# Mutating a minibinder against a CobQ/CobB/MinD/ParA domain protein

The starting design is a helical minibinder of 93 residues that rests mainly on its third and fourth helices. Its target is a CobQ/CobB/MinD/ParA nucleotide binding domain-containing protein from Deinococcus peraridilitoris.

Target sequence: MCHNELMVISLTSKKGGCGKTTSAIHLSALLARHGKTLLIDMDDAKHSISWKARGGEQLPFTVTDYGGSLRLARSHEHFVIDQKGGLTGDGIIDAYNDADVLVVPAIVEMMTLESMLQTADAIKTVDPTLAKLRALFVQTTPHNKRLVEEARREIEELGVKTIRQTVRHTEDFKHAVNSGKLASNMGKYGRLGWYDYERVFDELRLAAPAGAL

Starting design: MSDLEKIDKIVDKVVELMEKGKKKEVIAYFLKSLKTIKNAEELIELLQRLVDKEEEVEFKQYEYVLSSIVINIQRLLRKFEKEEEEKEKKEKK

This is the structural model for those sequences.
């Protein structure tokens, strides 16, 4: 049912190139199935804006930077925030407080426990349960699967919840970026990558505050 | 103080704090100020005044703050809309 429909998904990462924009785009498309969705691109690189410019109406959501977000707020039901890279301290806390779920995409070869601990520690000052924080492993392969599960256990020992579904590596995400389309519009492996995001989105909906089920 | 005067004061203070570079204070002040907003009509007026100021002042260096303002306005607006829906269901015309 769509009557309690406001959903805010925020994405942050300490480093560029960790799948933040790809996740923002695909989660926005999935959220748009449930109502008019605004992706607010707060990253200095503006990759979400560039992706939308290439894709136009083929992407079923609106993308804006901060300069248009106030004007567009009333006309949209759901929000995805592609946060400025390298948020620290108070910025992380505010992103967490504003969101229904704060997603940290990570490529396991690039992730450090220290970075995740810093994020978790900042949030614990306002929510010791980390209830809205989720780590998402992206660019997974059969080769790094064991490393991903080891990293999952380690960050879960810190109290950080992880999304069970991972997002596989496929060149079709690169093709999607280059064409301004969704992975679902690419070949077989793009459709499998899209399926991964569908399952991620299902988990994020279950993570939303109680009473909306 | 009139509802319009209250809204003008909120906007002026938000702009003042933004111009002084006091990002944490902007968010804290804004969240406190939202507690004084009584209904959707006042909230829509507050939003419109902020939109007008954004066009005048160019808030580029405050992008994070603007995102937080947008989200908190939208959450409160949805709360008011739900309250009106529940009130209408309970009241018989």

All structures and binding changes here are computed predictions, with no laboratory measurement behind them.

On binder helix 4, I71 sits among target V8, F79 and I81, while binder S68 and N72 hydrogen-bond to target D98 and binder R75 pairs with target D100. Helix 3 covers target L70 with binder L47 and V51. From helix 2, binder K24 forms a salt bridge with target D90.

Each variant mutates the working design, meaning the best binder so far.

## S68->T

What does an extra methyl group do at this helix 4 position?

Prediction: The mutation is beneficial. Binder T68 keeps serine's hydrogen bond to target D98 and also packs against that residue, while binder R78 gains contact with target L6. Threonine probably fills a little more space without sacrificing the hydroxyl. T68 joins the working design.

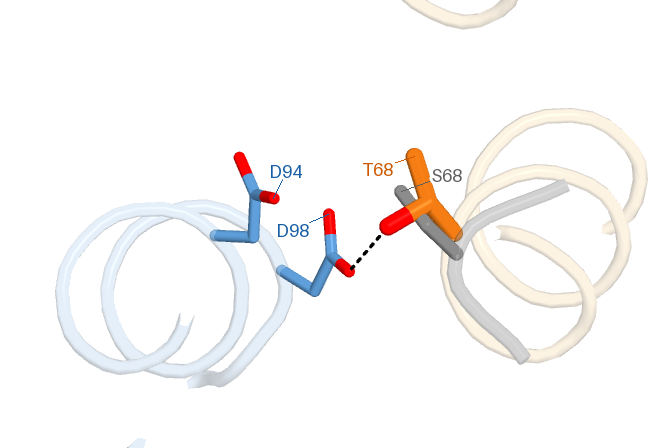
S68->T near target D94 and D98, with the old side chain in gray, the new one in orange and target residues in blue. Dashes in these pictures mark polar contacts in a single prediction; the discussion ignores those that don't recur across predictions.

## E54->K + L66->K

How do lysines fare at these sites on helices 3 and 4?

Prediction: The pair is strongly deleterious. Binder K54 still touches target G67, and binder K66 keeps target Y66 but loses target L70. Two positive charges may be unwelcome beside this largely nonpolar patch, although their effects cannot be separated. Neither is kept.

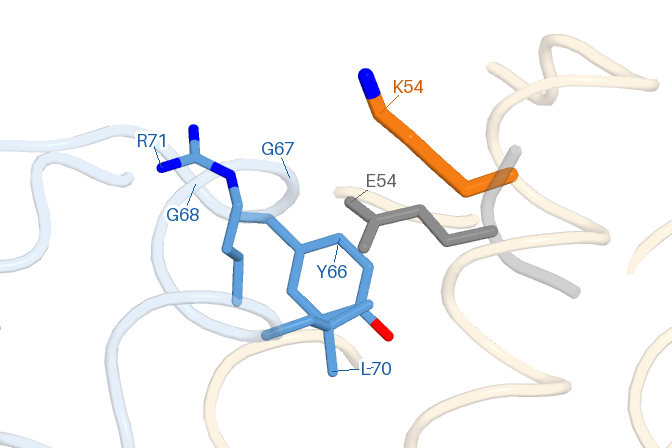
E54->K with target Y66, G67, L70 and R71.

## R78->E

What follows from reversing a charge farther along helix 4?

Prediction: A large loss, so the working design keeps R78. The arginine lies against target L6 and hydrogen-bonds to the backbone of target H76, whereas glutamate bonds to the L6 backbone. Binder N72 also loses its hydrogen bond to target D98. In this setting, those losses may outweigh gains such as a salt bridge from binder E55 to target R71.

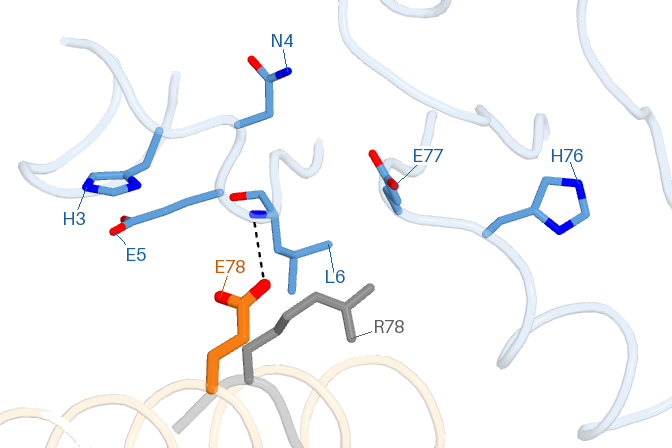
R78->E with target E5, L6, H76 and E77.

## T68->H

How does histidine compare with threonine here?

Prediction: The variant comes out far behind, and T68 stays. Binder H68 still hydrogen-bonds to target D98 and also reaches target D94, but binder I44, L66 and V70 lose contact with target R74, L70 and S69, respectively. The bulkier ring may disturb how the helices sit.

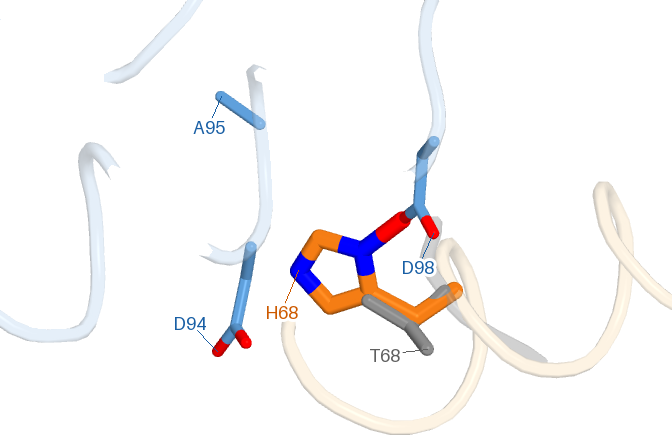
T68->H beside target D94, A95 and D98.

## K23->Q + E54->V

What happens when helices 2 and 3 each give up a charge?

Prediction: The variant is expected to bind worse and is set aside. Binder K23's salt bridge to target D94 disappears, as does binder E54's contact with target G67, and neither replacement finds a lasting partner. Binder L66 also slips off target L70. Either mutation could be responsible.

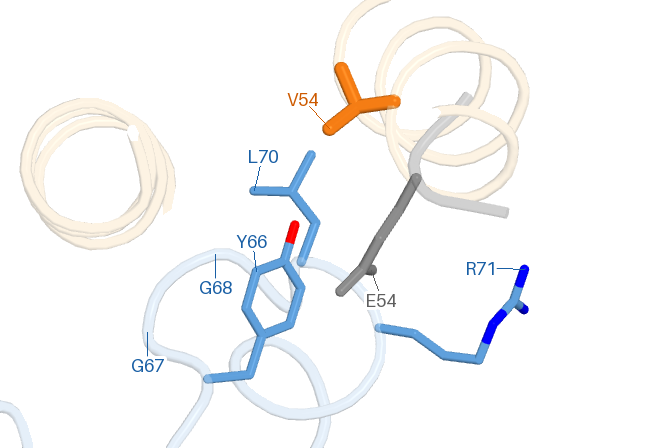
E54->V with target Y66, G67, L70 and R71.

## E63->D + E85->K

Does it matter if one glutamate is shortened and another becomes lysine?

Prediction: The pair is neutral and is not carried forward. On helix 4, binder E63 rests against target Y66, while the shorter aspartate only grazes target M42 and Y66. Binder E85 brushes the target's N-terminus, and lysine makes no consistent contact. New contacts from binder R78 to target E77 may offset what is lost.

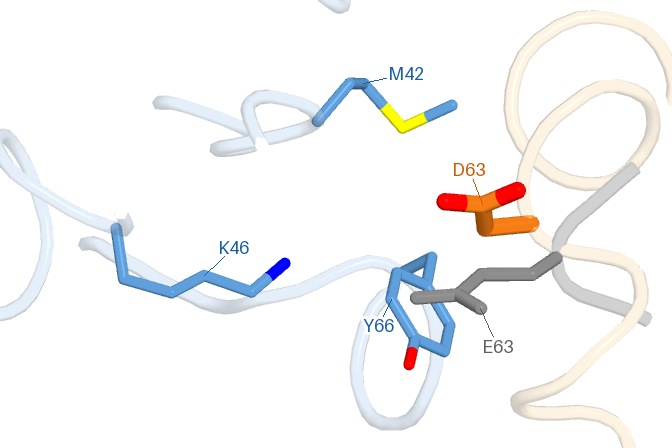
E63->D near target M42, K46 and Y66.

## L47->Y + E54->D + F59->Y + R75->K

What do these mutations across helix 3, the following loop and helix 4 do together?

Prediction: They are deleterious, and the working design is unchanged. Binder Y47 adds hydrogen bonds to the backbone of target L70 and R74, binder D54 trades target G67 for L70, and binder Y59 remains marginal. Binder K75 keeps target L6 and the D98 backbone but lacks arginine's salt bridge to target D100. That lost pairing is a plausible cost, though it is not tested alone.

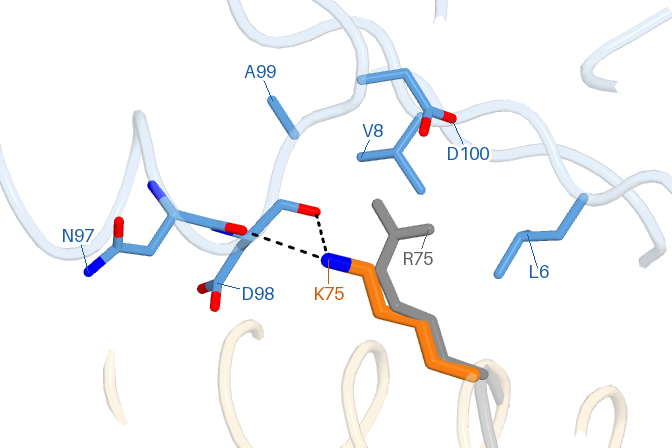
R75->K with target L6, N97, D98 and D100.

## I44->K

What if a hydrophobic residue on helix 3 becomes charged?

Prediction: A gain, and K44 enters the working design. Binder I44 lies against target R74, while lysine has no persistent target contact. New interactions appear elsewhere: binder Q48 hydrogen-bonds to target R74, and binder E55 and E63 form salt bridges with target R71 and K46, respectively. The benefit therefore seems indirect.

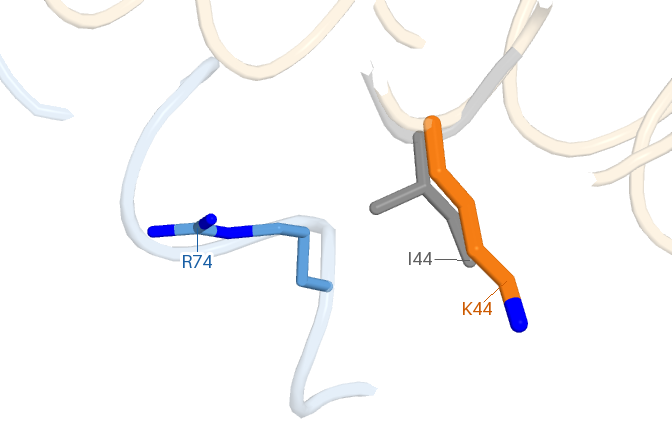
I44->K beside target R74.

## S67->P + Q74->M

How does helix 4 respond when two polar residues become nonpolar?

Prediction: The variant comes out ahead, and both mutations are kept. Binder P67 contacts target M42, as serine does. Binder M74 gives up glutamine's hydrogen bond to the target A73 backbone, retains packing against target A73 and F79, and adds target R74. Nonpolar side chains may suit this surface, but neither mutation can be credited alone. The gain comes even though binder Q48 and E55 lose their recent polar contacts and binder K44 moves against the similarly charged target R74.

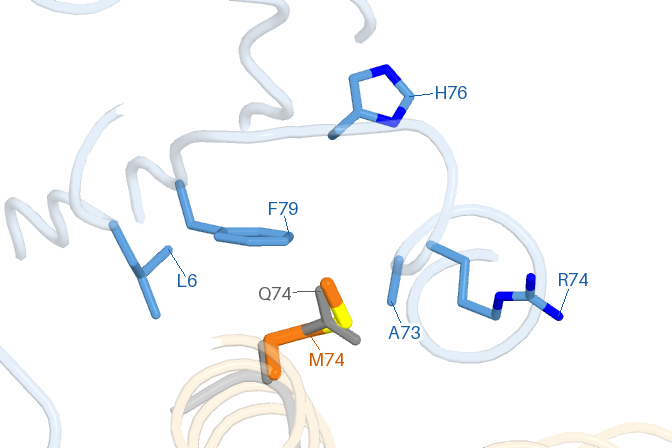
Q74->M with target A73, R74 and F79.

## I69->L + V70->T

What comes of rebranching one helix 4 side chain and giving its neighbor a hydroxyl?

Prediction: The pair is tolerated, with no clear gain, and is not adopted. Binder residue 69 only skims target L70 in either form. Binder T70 hydrogen-bonds to target S69 and the L70 backbone, but loses valine's packing against L70. The polar gains may roughly balance the lost packing.

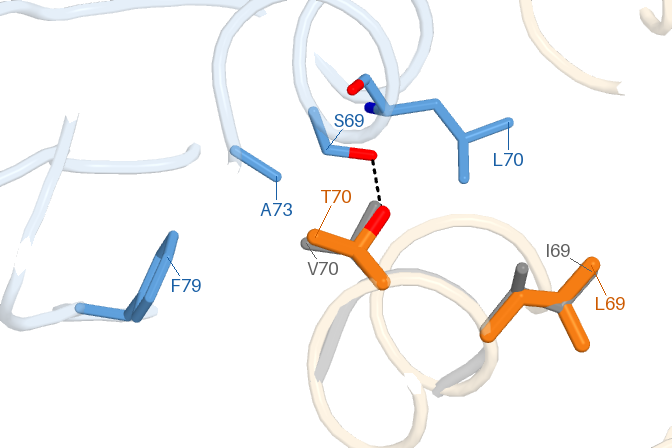
V70->T and I69->L with target S69, L70, A73 and F79.

## V51->I + E54->Q + L66->A + R78->E

What happens when R78->E returns alongside other mutations in helices 3 and 4?

Prediction: The combination is advantageous and becomes the working design. Binder I51 keeps valine's contacts with target L70 and R71, and binder Q54 now hydrogen-bonds to the target G67 backbone. Binder A66 loses target L70, but binder Y62 settles against target Y66 and L70, perhaps using the space alanine leaves.

Binder R78 has only faint contacts by this stage. Its replacement packs against target L6 and bonds to its backbone, despite the nearby negative charge of target E5. A mutation predicted to be damaging alone can thus belong to a favorable set in a changed background, though whether E78 itself helps is unknown.

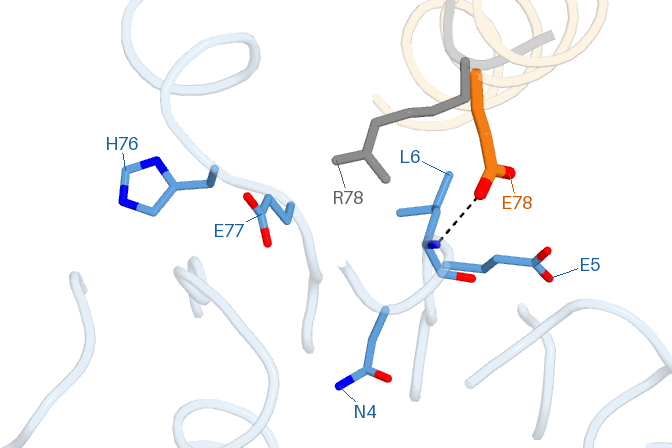
R78->E with target N4, E5, L6, H76 and E77.

## V70->T

What does this threonine do on its own?

Prediction: It is neutral, so V70 stays. Binder T70 again gains a hydrogen bond to target S69 and loses packing against target L70. A backbone hydrogen bond between binder T68 and target D98 also goes. The similar shapes of valine and threonine may explain why either serves.

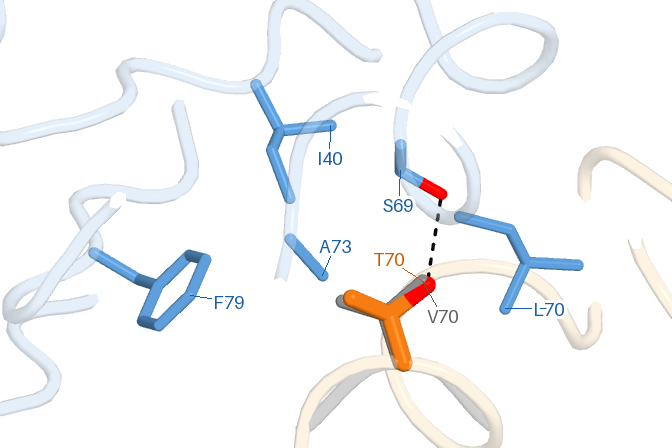
V70->T with target I40, S69, L70, A73 and F79.

## K23->N + A66->K + I69->V + I71->S

How does the binder fare with two isoleucines made smaller, one lysine removed and another added?

Prediction: It is expected to bind far worse, and nothing is kept. Binder I71 nestles against target V8, F79 and D98, whereas serine scarcely reaches D98. Binder K66 loses alanine's contact with target Y66, binder residues 23 and 69 have little or no contact either way, and the whole binder shifts. Vacating the hydrophobic site is a likely cause, but the other mutations may contribute.

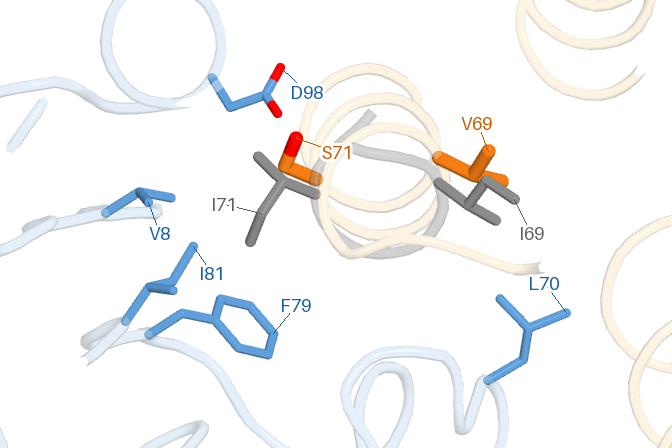
I71->S and I69->V with target V8, L70, F79, I81 and D98.

## I69->S

What does a small polar residue do at this helix 4 position?

Prediction: It is strongly damaging, and I69 is retained. Binder I69 only grazes target L70, and serine has no stable contact, so direct interactions do not explain the size of the loss. Binder K44 and Q54 also change their contacts. Isoleucine may support the binder's own helix packing, which would fit the earlier tolerance of leucine.

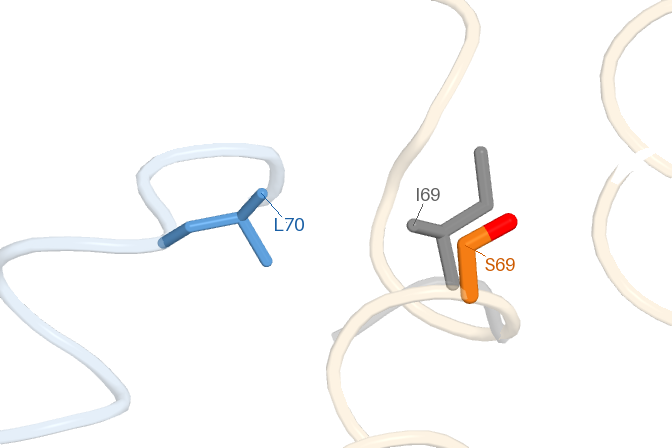
I69->S near target L70.

## K24->R

How does arginine compare with lysine on helix 2?

Prediction: The variant comes out level, and K24 remains. Binder R24 preserves the packing and salt bridge with target D90 and adds a bridge to target D94. The extra pairing brings no clear benefit, possibly because water competes for these charges.

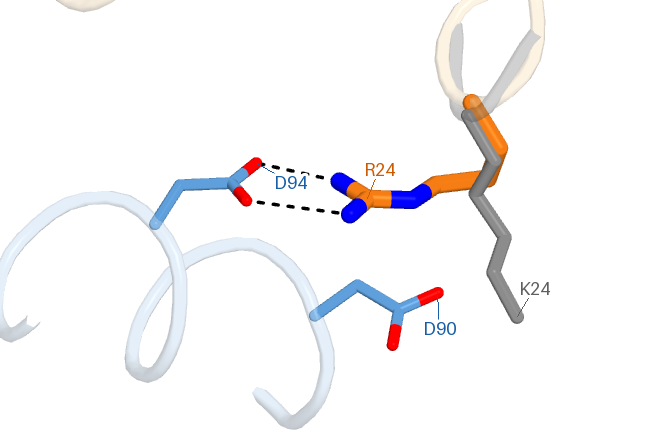
K24->R with target D90 and D94.

## The final design

The best design overall carries I44->K + V51->I + E54->Q + L66->A + S67->P + S68->T + Q74->M + R78->E. It is predicted to bind far better than the start, and its interface is modelled with confidence.

Final sequence: MSDLEKIDKIVDKVVELMEKGKKKEVIAYFLKSLKTIKNAEELKELLQRLIDKQEEVEFKQYEYVAPTIVINIMRLLEKFEKEEEEKEKKEKK

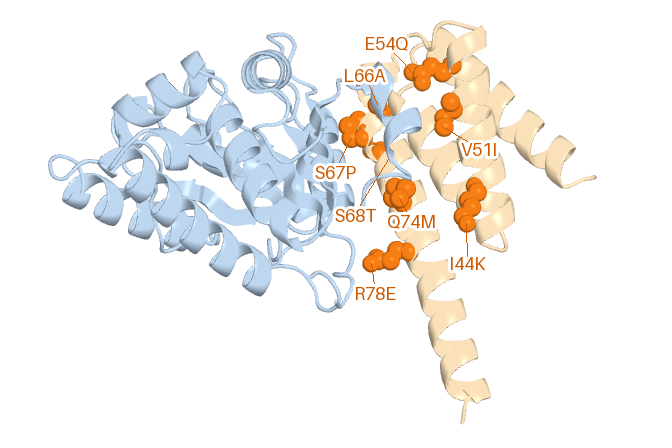
The final complex, with the target in pale blue, the binder in pale orange and side chains that differ from the start as orange spheres.

## What this target wants from a binder

The predictions favor a nonpolar face on binder helix 4: I71 against target V8 and F79, P67 against target M42 and I81, and M74 against target A73 and F79. Binder position 70 accepts valine or threonine. Binder L47, I51 and Y62 cover target L70, with a small A66 and a hydrogen-bonding Q54 nearby, although the mutations in this patch are supported only as a group.

Around that face, the favored binder has compact T68 and N72 hydrogen-bonding to target D98, R75 pairing with target D100, and lysine or arginine at 24 facing target D90.

The predictions argue against histidine at binder position 68 and serine at 69, where a large hydrophobic residue seems needed. Combinations containing binder K54, V54, K66, S71 or K75 also fall behind, and glutamate at 78 needs checking in each new background. Extra hydrogen bonds or salt bridges do not by themselves ensure a predicted gain.